A Minibinder Against Adenylate Kinase

The target is a eukaryotic adenylate kinase: MTPLKTAALPIIFVVGGPGSGKGTQCAKIVQNYKLTHLSSGDLLRADVESGSQRGKQIKEIMANGQLVALETVLDLIKEAMLKALTLGSKGFLIDGFPRDVTQGEKFEAEILPCAHVLFFDVSEDTMTKRLIGRGASSGRVDDNMETIKKRLETFRKQTQPVVEYYRAKKKLAQIKAEGTVDEIYAEVDKVMQKLVK

The starting binder has 77 residues: QNYFSPEENPELRFYYEIFSEAVKSILKEAKEKGLTQEEAEKIFDEVVEYYDEDMLYEIFALEVYFSKKIEEWFESQ

Modelled complex:
């Protein structure tokens, strides 16, 4: 048994699209529950920036228009989880992962099953209200209505199979990401209280 | 091979198109107004930061890819 399997700390996948407020909610969870927040994007960036042998290989792969192998992303996540365990972590929020069902299945087979998936669902109207006009002053970011709608549709198409997979496993906590930060967190906190017993 | 494939990853295709158009615009401005490489890279970083709220490793991969394209353009000038 790996140290992670022995400790059996809760693992939570966080899924949410643009304008969902996912980042703010994750920050509140981390503060209140002392979980370790791990982002696949941040972990990959840190490895590349460290200048390690693996980081150099990853950077070259990406510069050539390829994505990093799933096994490498899982290794980065597992390494970070093991480090956090030695530092006293009470559990993990995994952000930016999984992107699809295959990623979720592989993670759970190689590391541990997740306890829940927090899905921050946002309506098109709310996403539009939250995102319109946020572009940089340089004019390089196109955040008009059409682009925002396409962004949401693309996210939902990519995410729908993941959501349905974990709903069928009775692990999905769908959070309606409407209303204020505090109103949304009240729902999130109810789910989290079940996990931290 | 795990290339950028919009058929298998529509979200990745969306960001690829956005970043590609952003880089084209940035490099056009660089040619017309004489932006330095550092200035061009900073503008691109702002575009990436706007879209990177989802914490996806695929967005970072695109950032690396297009940053290399910017670098190559300046080397060719």
């Amino acid at each position: 048994m790996t140290p992670l399997k022995t400790a059996a700390l809760p693992i939570i996948f966080v899924v949410g699209g643009p304008g969902s407020g996912k980042g703010t909610q994750c920050a509140k969870i981390v503060q209140n529950y002392k979980l370790t927040h791990l982002s696949s994007g941040d972990l990959l960036r840190a490895d590349v920036e460290s200048g390690s042998q693996r980081g150099k290989q990853i950077k070259e792969i990406m510069a050539n228009g390829q994505l990093v192998a799933l096994e490498t992303v899982l290794d980065l996540i597992k390494e970070a989880m093991l480090k956090a365990l030695t530092l006293g972590s009470k559990g993990f929020l995994i952000d930016g992962f999984p992107r699809d069902v295959t990623q979720g299945e592989k993670f759970e087979a190689e590391i541990l099953p997740c306890a829940h998936v927090l899905f921050f669902d946002v309506s098109e109207d709310t996403m539009t209200k939250r995102l319109i006009g946020r572009g940089a002053s340089s004019g390089r970011v196109d955040d008009n209505m059409e682009t925002i709608k396409k962004r949401l549709e693309t996210f939902r198409k990519q995410t729908q199979p993941v959501v349905e997979y974990y709903r069928a496993k009775k692990k999905l906590a769908q959070i309606k990401a409407e209303g204020t930060v505090d109103e949304i967190y009240a729902e999130v906190d109810k789910v989290m209280q079940k996990l931290v017993k | 091979q795990n290339y950028f494939s919009p058929e298998e990853n529509p979200e990745l295709r969306f960001y690829y198109e956005i970043f590609s158009e952003a880089v084209k615009s940035i490099l056009k401005e660089a040619k017309e107004k004489g932006l330095t490489q550092e200035e061009a890279e900073k503008i691109f970083d702002e575009v990436v930061e706007y879209y990177d709220e989802d914490m996806l490793y695929e967005i970072f991969a695109l950032e690396v890819y297009f940053s290399k394209k910017i670098e190559e353009w300046f080397e060719s000038q």

The site combines a largely hydrophobic patch, around target L44, M62 and L67, with a basic region that includes target R134, R140 and R151. The binder meets it with three helices, an N-terminal loop, and a central loop spanning positions 52 to 56. All structures and binding outcomes here come from prediction, not measurement. Each variant is made from, and compared with, the best design so far, called the reference.

Carrying Q1Y+N9H, the modelled complex appears about as stable as the reference. H9 trades a glancing contact with target Q158 for packing against target L67, while Y1 finds no lasting partner. These peripheral exchanges seem to matter little, and neither substitution is kept.

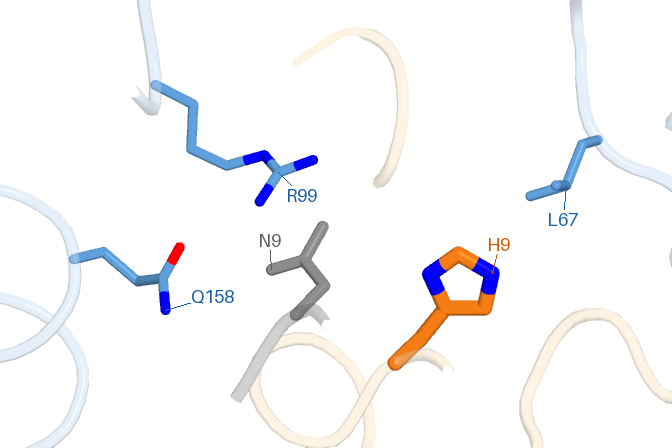
N9H beside target L67, R99 and Q158, with the old side chain gray, the new one orange and target residues blue. These views use one predicted model apiece and draw its polar contacts as dashes; the text goes by what most predictions agree on, which may be fewer bonds.

The M55G+L56S variant is predicted to bind far more weakly than the reference. M55 originally lies against target S39 and D95, its backbone hydrogen-bonded to target S40 and G41, and L56 meets target G96. The variant cannot be placed reliably. Lost bulk and the flexibility of glycine may leave the central loop poorly defined.

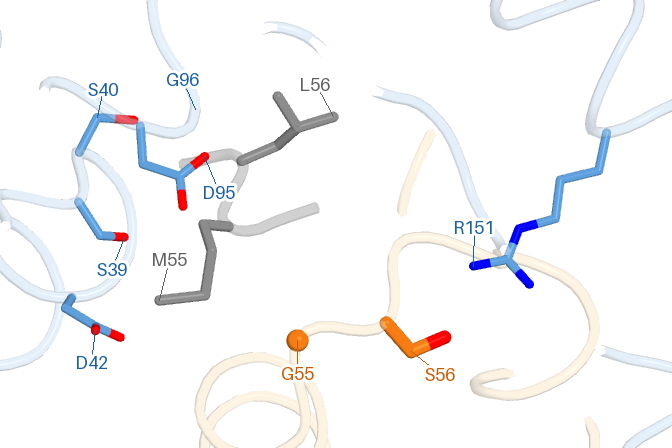
M55G+L56S laid onto the reference pose, near target S39, S40, D95 and G96.

If Y50Q+E53S is applied, predicted binding falls sharply. In the reference, Y50 rests against target R134, G135, V141 and D143, while E53 forms salt bridges with target R134 and R151. No dependable binding mode emerges for the variant. Removing a carboxylate from among arginines is a plausible cause, although the ring is lost at the same time.

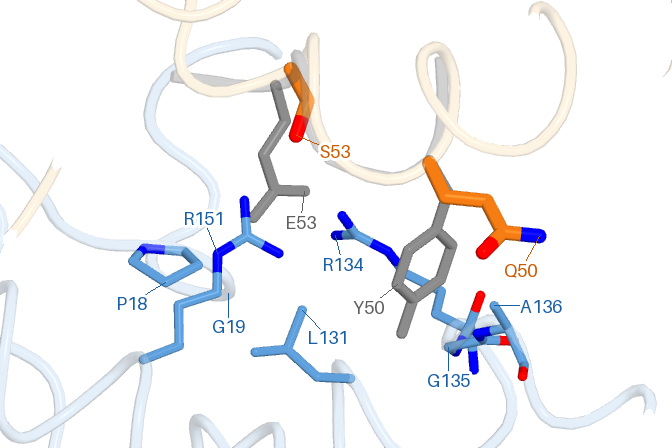
Y50Q+E53S with target P18, G19, R134, G135 and R151.

Next to the reference, A61G+K68Y is expected to bind far worse. A61 and K68, on the binder's third helix, contact target M62 and A63 respectively, and after the change the binder's position is uncertain. Glycine may weaken the helix, or tyrosine may fit poorly.

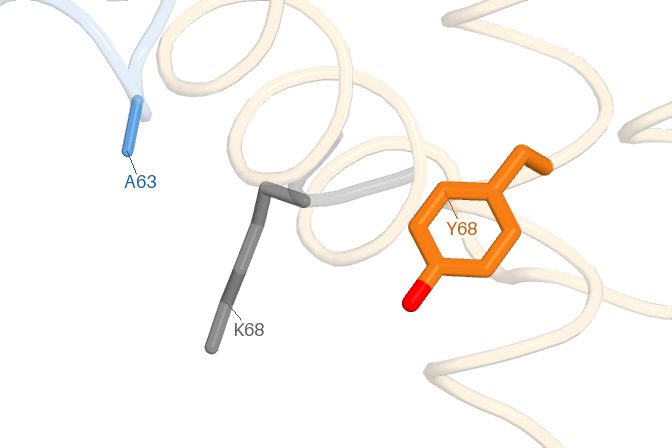
K68Y laid onto the reference pose, beside target A63.

With P6S+Y50I, the computed complex appears far more stable, and this variant becomes the reference. I50 keeps the tyrosine's contacts with target R134, G135 and V141 but not D143. Position 6 has no regular partner before or after, yet the nearby backbone of binder Q1 and Y3 gains hydrogen bonds to target Q66 and G65. Replacing proline may let the N-terminal loop settle, though neither substitution can be credited alone.

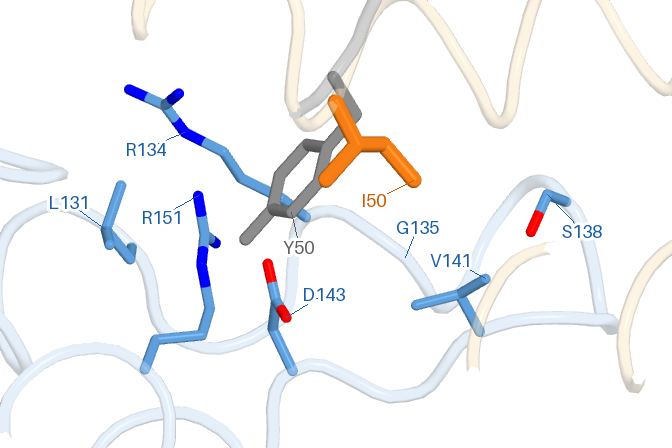
Y50I among target R134, G135, V141 and D143.

Against this new reference, E53Y+F60L is predicted to bind much more weakly. Y53 lies against target G17 and P18, giving up the salt bridge to target R134. L60 still meets target L44, R45 and M62 but no longer reaches V48. Both the lost charge pair and the reduced hydrophobic cover could contribute.

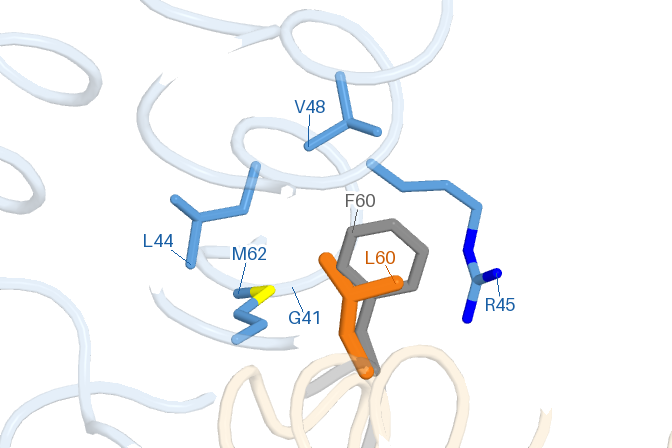
F60L against target L44, R45, V48 and M62.

Applying F4Q+E53N lowers predicted binding. F4 covers target G65, Q66 and L67, whereas Q4 holds no lasting contact. N53, shorter than glutamate and neutral, only grazes target R134 and its surroundings. The binder also shifts, which suggests that one or both original residues help to position it.

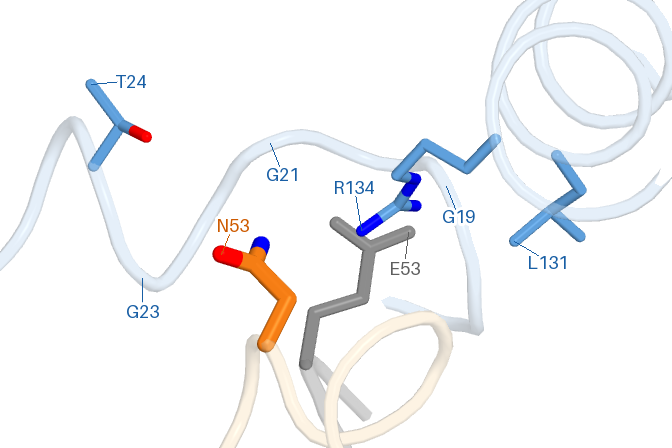
E53N near target G21, G23, T24 and R134.

Compared with the reference, E11N+S25Y binds far worse in the prediction. N11 stays against target T154 and Q158 but loses the salt bridge to target R99. Y25 gives up serine's hydrogen bond to target R140, and binder I26, E29 and I43 lose that arginine too, perhaps because the bulky ring disturbs its seat.

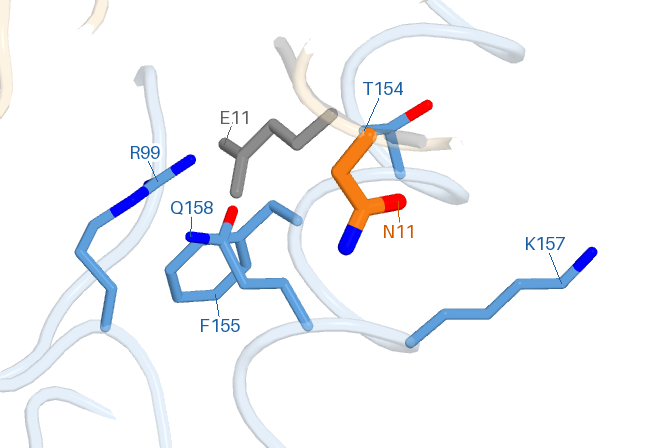
E11N with target R99, T154, F155 and Q158.

Carrying M55G+L56D, the modelled complex appears far less stable. In the current reference, M55 has no consistent partner and L56 merely brushes target G41 and G96, yet the variant has no trustworthy placement. Such sparse contacts do not explain the loss, but the recurrence of M55G suggests an effect on loop conformation.

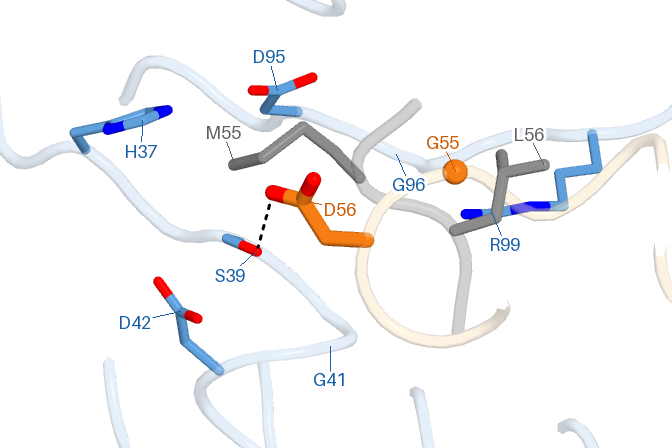
M55G+L56D near target S39, G41, G96 and R99.

The P10L+E58D variant is computed to bind much more weakly than the reference. L10 loses proline's faint contacts with target T154 and Q158. E58 lies against target L67 and pairs with target R99, whereas D58, one methylene shorter, scarcely reaches the arginine. The binder moves, and its E11 also parts from R99. Shorter reach at 58 or an altered start to the first helix may be responsible.

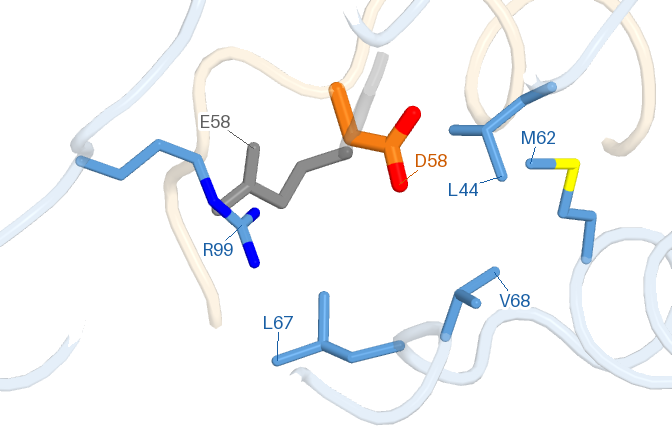
E58D beside target L67, V68 and R99.

If E7S+M55G is introduced, expected binding drops steeply. Neither original residue holds the target steadily, so lost contacts cannot explain why the variant finds no reliable position. Every variant containing M55G has now behaved this way, each with a different companion, which implicates the glycine without isolating it.

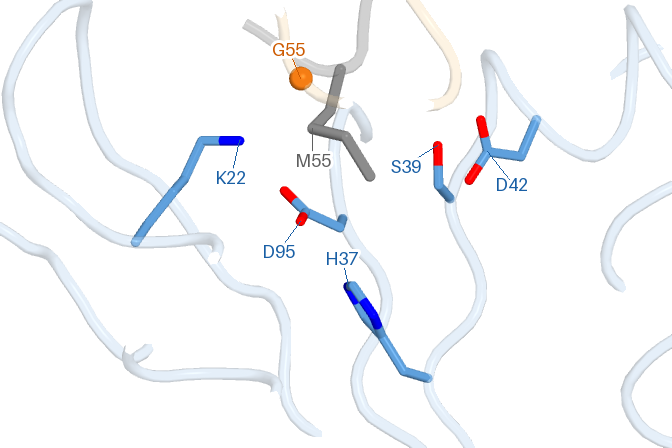
M55G laid onto the reference pose, near target K22, S39, D42 and D95.

Next to the reference, E53W+F60H is predicted to bind far worse. W53 spreads across target P18, L131, R134 and R151 but cannot keep the salt bridge to R134. H60 gains a hydrogen bond to target R45 and loses target V48. As with E53Y+F60L, new contacts apparently fail to make up for those surrendered.

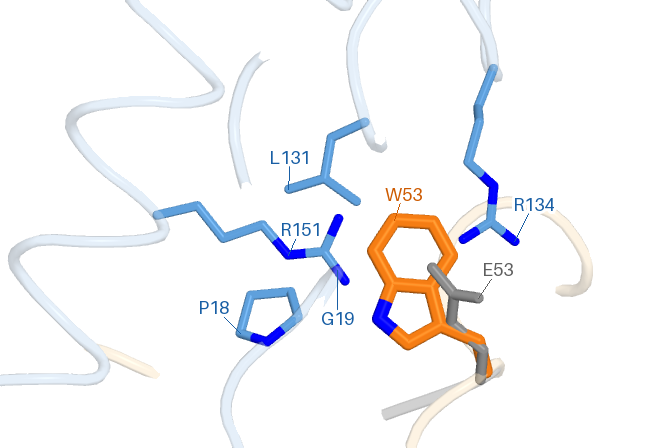
E53W among target P18, L131, R134 and R151.

With A22F+I26D, the predicted complex appears much less stable. In the reference, A22 sits just within reach of target R140 and V141, and I26 supports R140. The variant's binding mode is unresolved. Although aspartate could in principle pair with arginine, it favors helices less and removes a nonpolar surface, while phenylalanine may crowd the space.

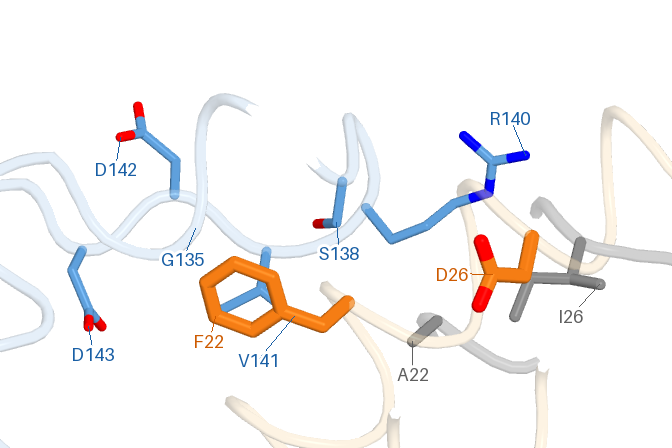
A22F+I26D laid onto the reference pose, near target R140 and V141.

The I50Y+E58Y variant is predicted to bind more tightly than the reference, and replaces it. The restored Y50 keeps isoleucine's partners and adds hydrogen bonds to target D143 and the backbone of target L131. Y58 gives up the salt bridge to target R99 but still lies against R99 and L67, and hydrogen-bonds to target Q103. Meanwhile binder D54 pairs with R99. Read alongside E58D, this suggests that reach matters more than charge at 58, although neither substitution there occurs alone.

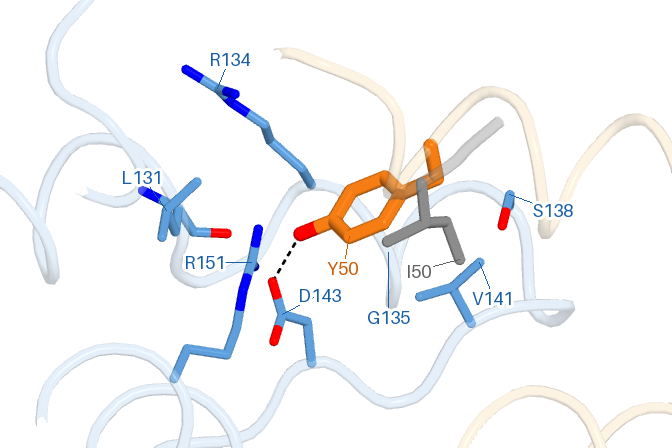
I50Y with target L131, R134, V141 and D143.

When L56N+Y57E is applied, computed binding goes down. N56 retains contact with target R99 but loses target G96. Y57 nestles among target L44, L67, V68 and V73 and hydrogen-bonds to target Q103, whereas E57 keeps only a backbone hydrogen bond to target S40. A carboxylate is probably a poor substitute for a ring in this nonpolar pocket.

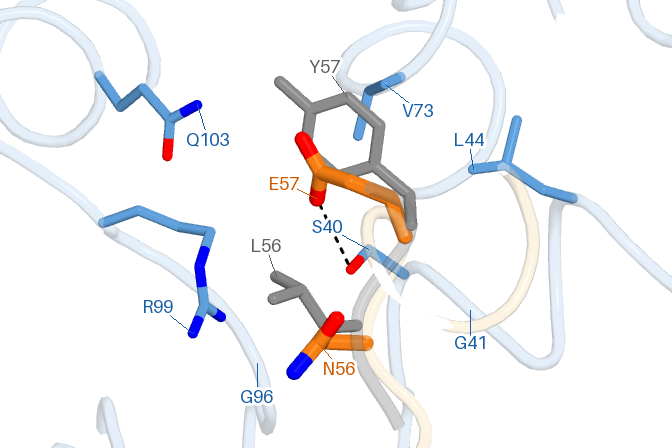
L56N+Y57E near target S40, L44, V73, R99 and Q103.

Beside the reference, E7G+L56D is expected to bind better, and both substitutions are kept. Position 7 has no steady partner in either form. D56 turns leucine's contact with target R99 into a salt bridge, a plausible source of the gain. Elsewhere, target R151 loses its pairing with binder E53 and gains a hydrogen bond to binder Y15. Because L56D is tolerated here, the earlier M55G+L56D loss more likely reflects the glycine, though the reference has since changed.

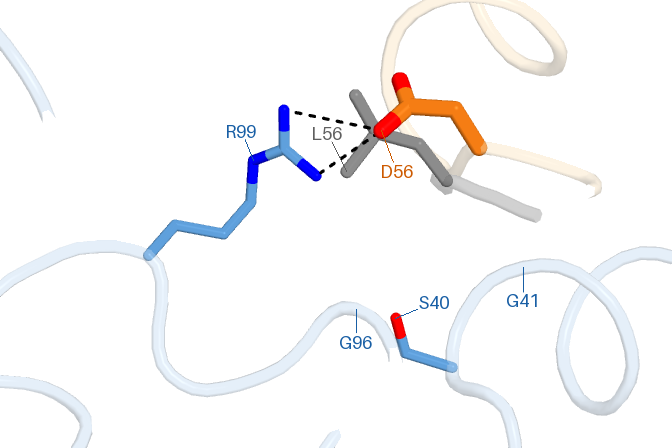
L56D with target S40, G41, G96 and R99.

The best design carries P6S+E7G+L56D+E58Y, with position 50 back at tyrosine. Its interface is modelled with confidence, and it is predicted to bind far better than the start: QNYFSSGENPELRFYYEIFSEAVKSILKEAKEKGLTQEEAEKIFDEVVEYYDEDMDYYIFALEVYFSKKIEEWFESQ

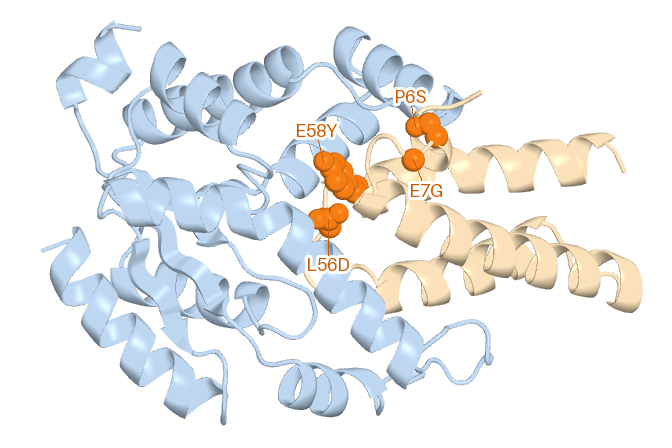
The final complex, with the target pale blue, the binder pale orange and side chains that differ from the start as orange spheres.

On the hydrophobic side of this target, the predictions favor large aromatic side chains. Binder Y57 and F60 cover the patch around target L44 and M62, Y58 spans target L67 and R99, and Y3 and F4 lie along the target loop from G65 to L67. Serine and glycine at binder positions 6 and 7 accompany predicted gains without steadily touching the target.

Around the arginines, the predictions favor well-placed carboxylates: binder E53 for target R134, E11 and D56 for target R99, and E29 for target R140. Nonpolar binder I26, I43 and V47 also cradle R140. At position 50, both tyrosine and isoleucine appear in improved designs, each offering a surface for target R134 and V141.

The predictions disfavor glycine at binder position 55, neutral replacements for E53, and loss of the aromatic residues at 4, 57 and 60, where even histidine does not appear to stand in for F60. Shorter side chains at 11 or 58, added bulk at 22 or 25, and aspartate at 26 also accompany losses. Because every substitution comes paired with another, these preferences remain inferences, firmest where the pattern repeats, as at 53 and 55.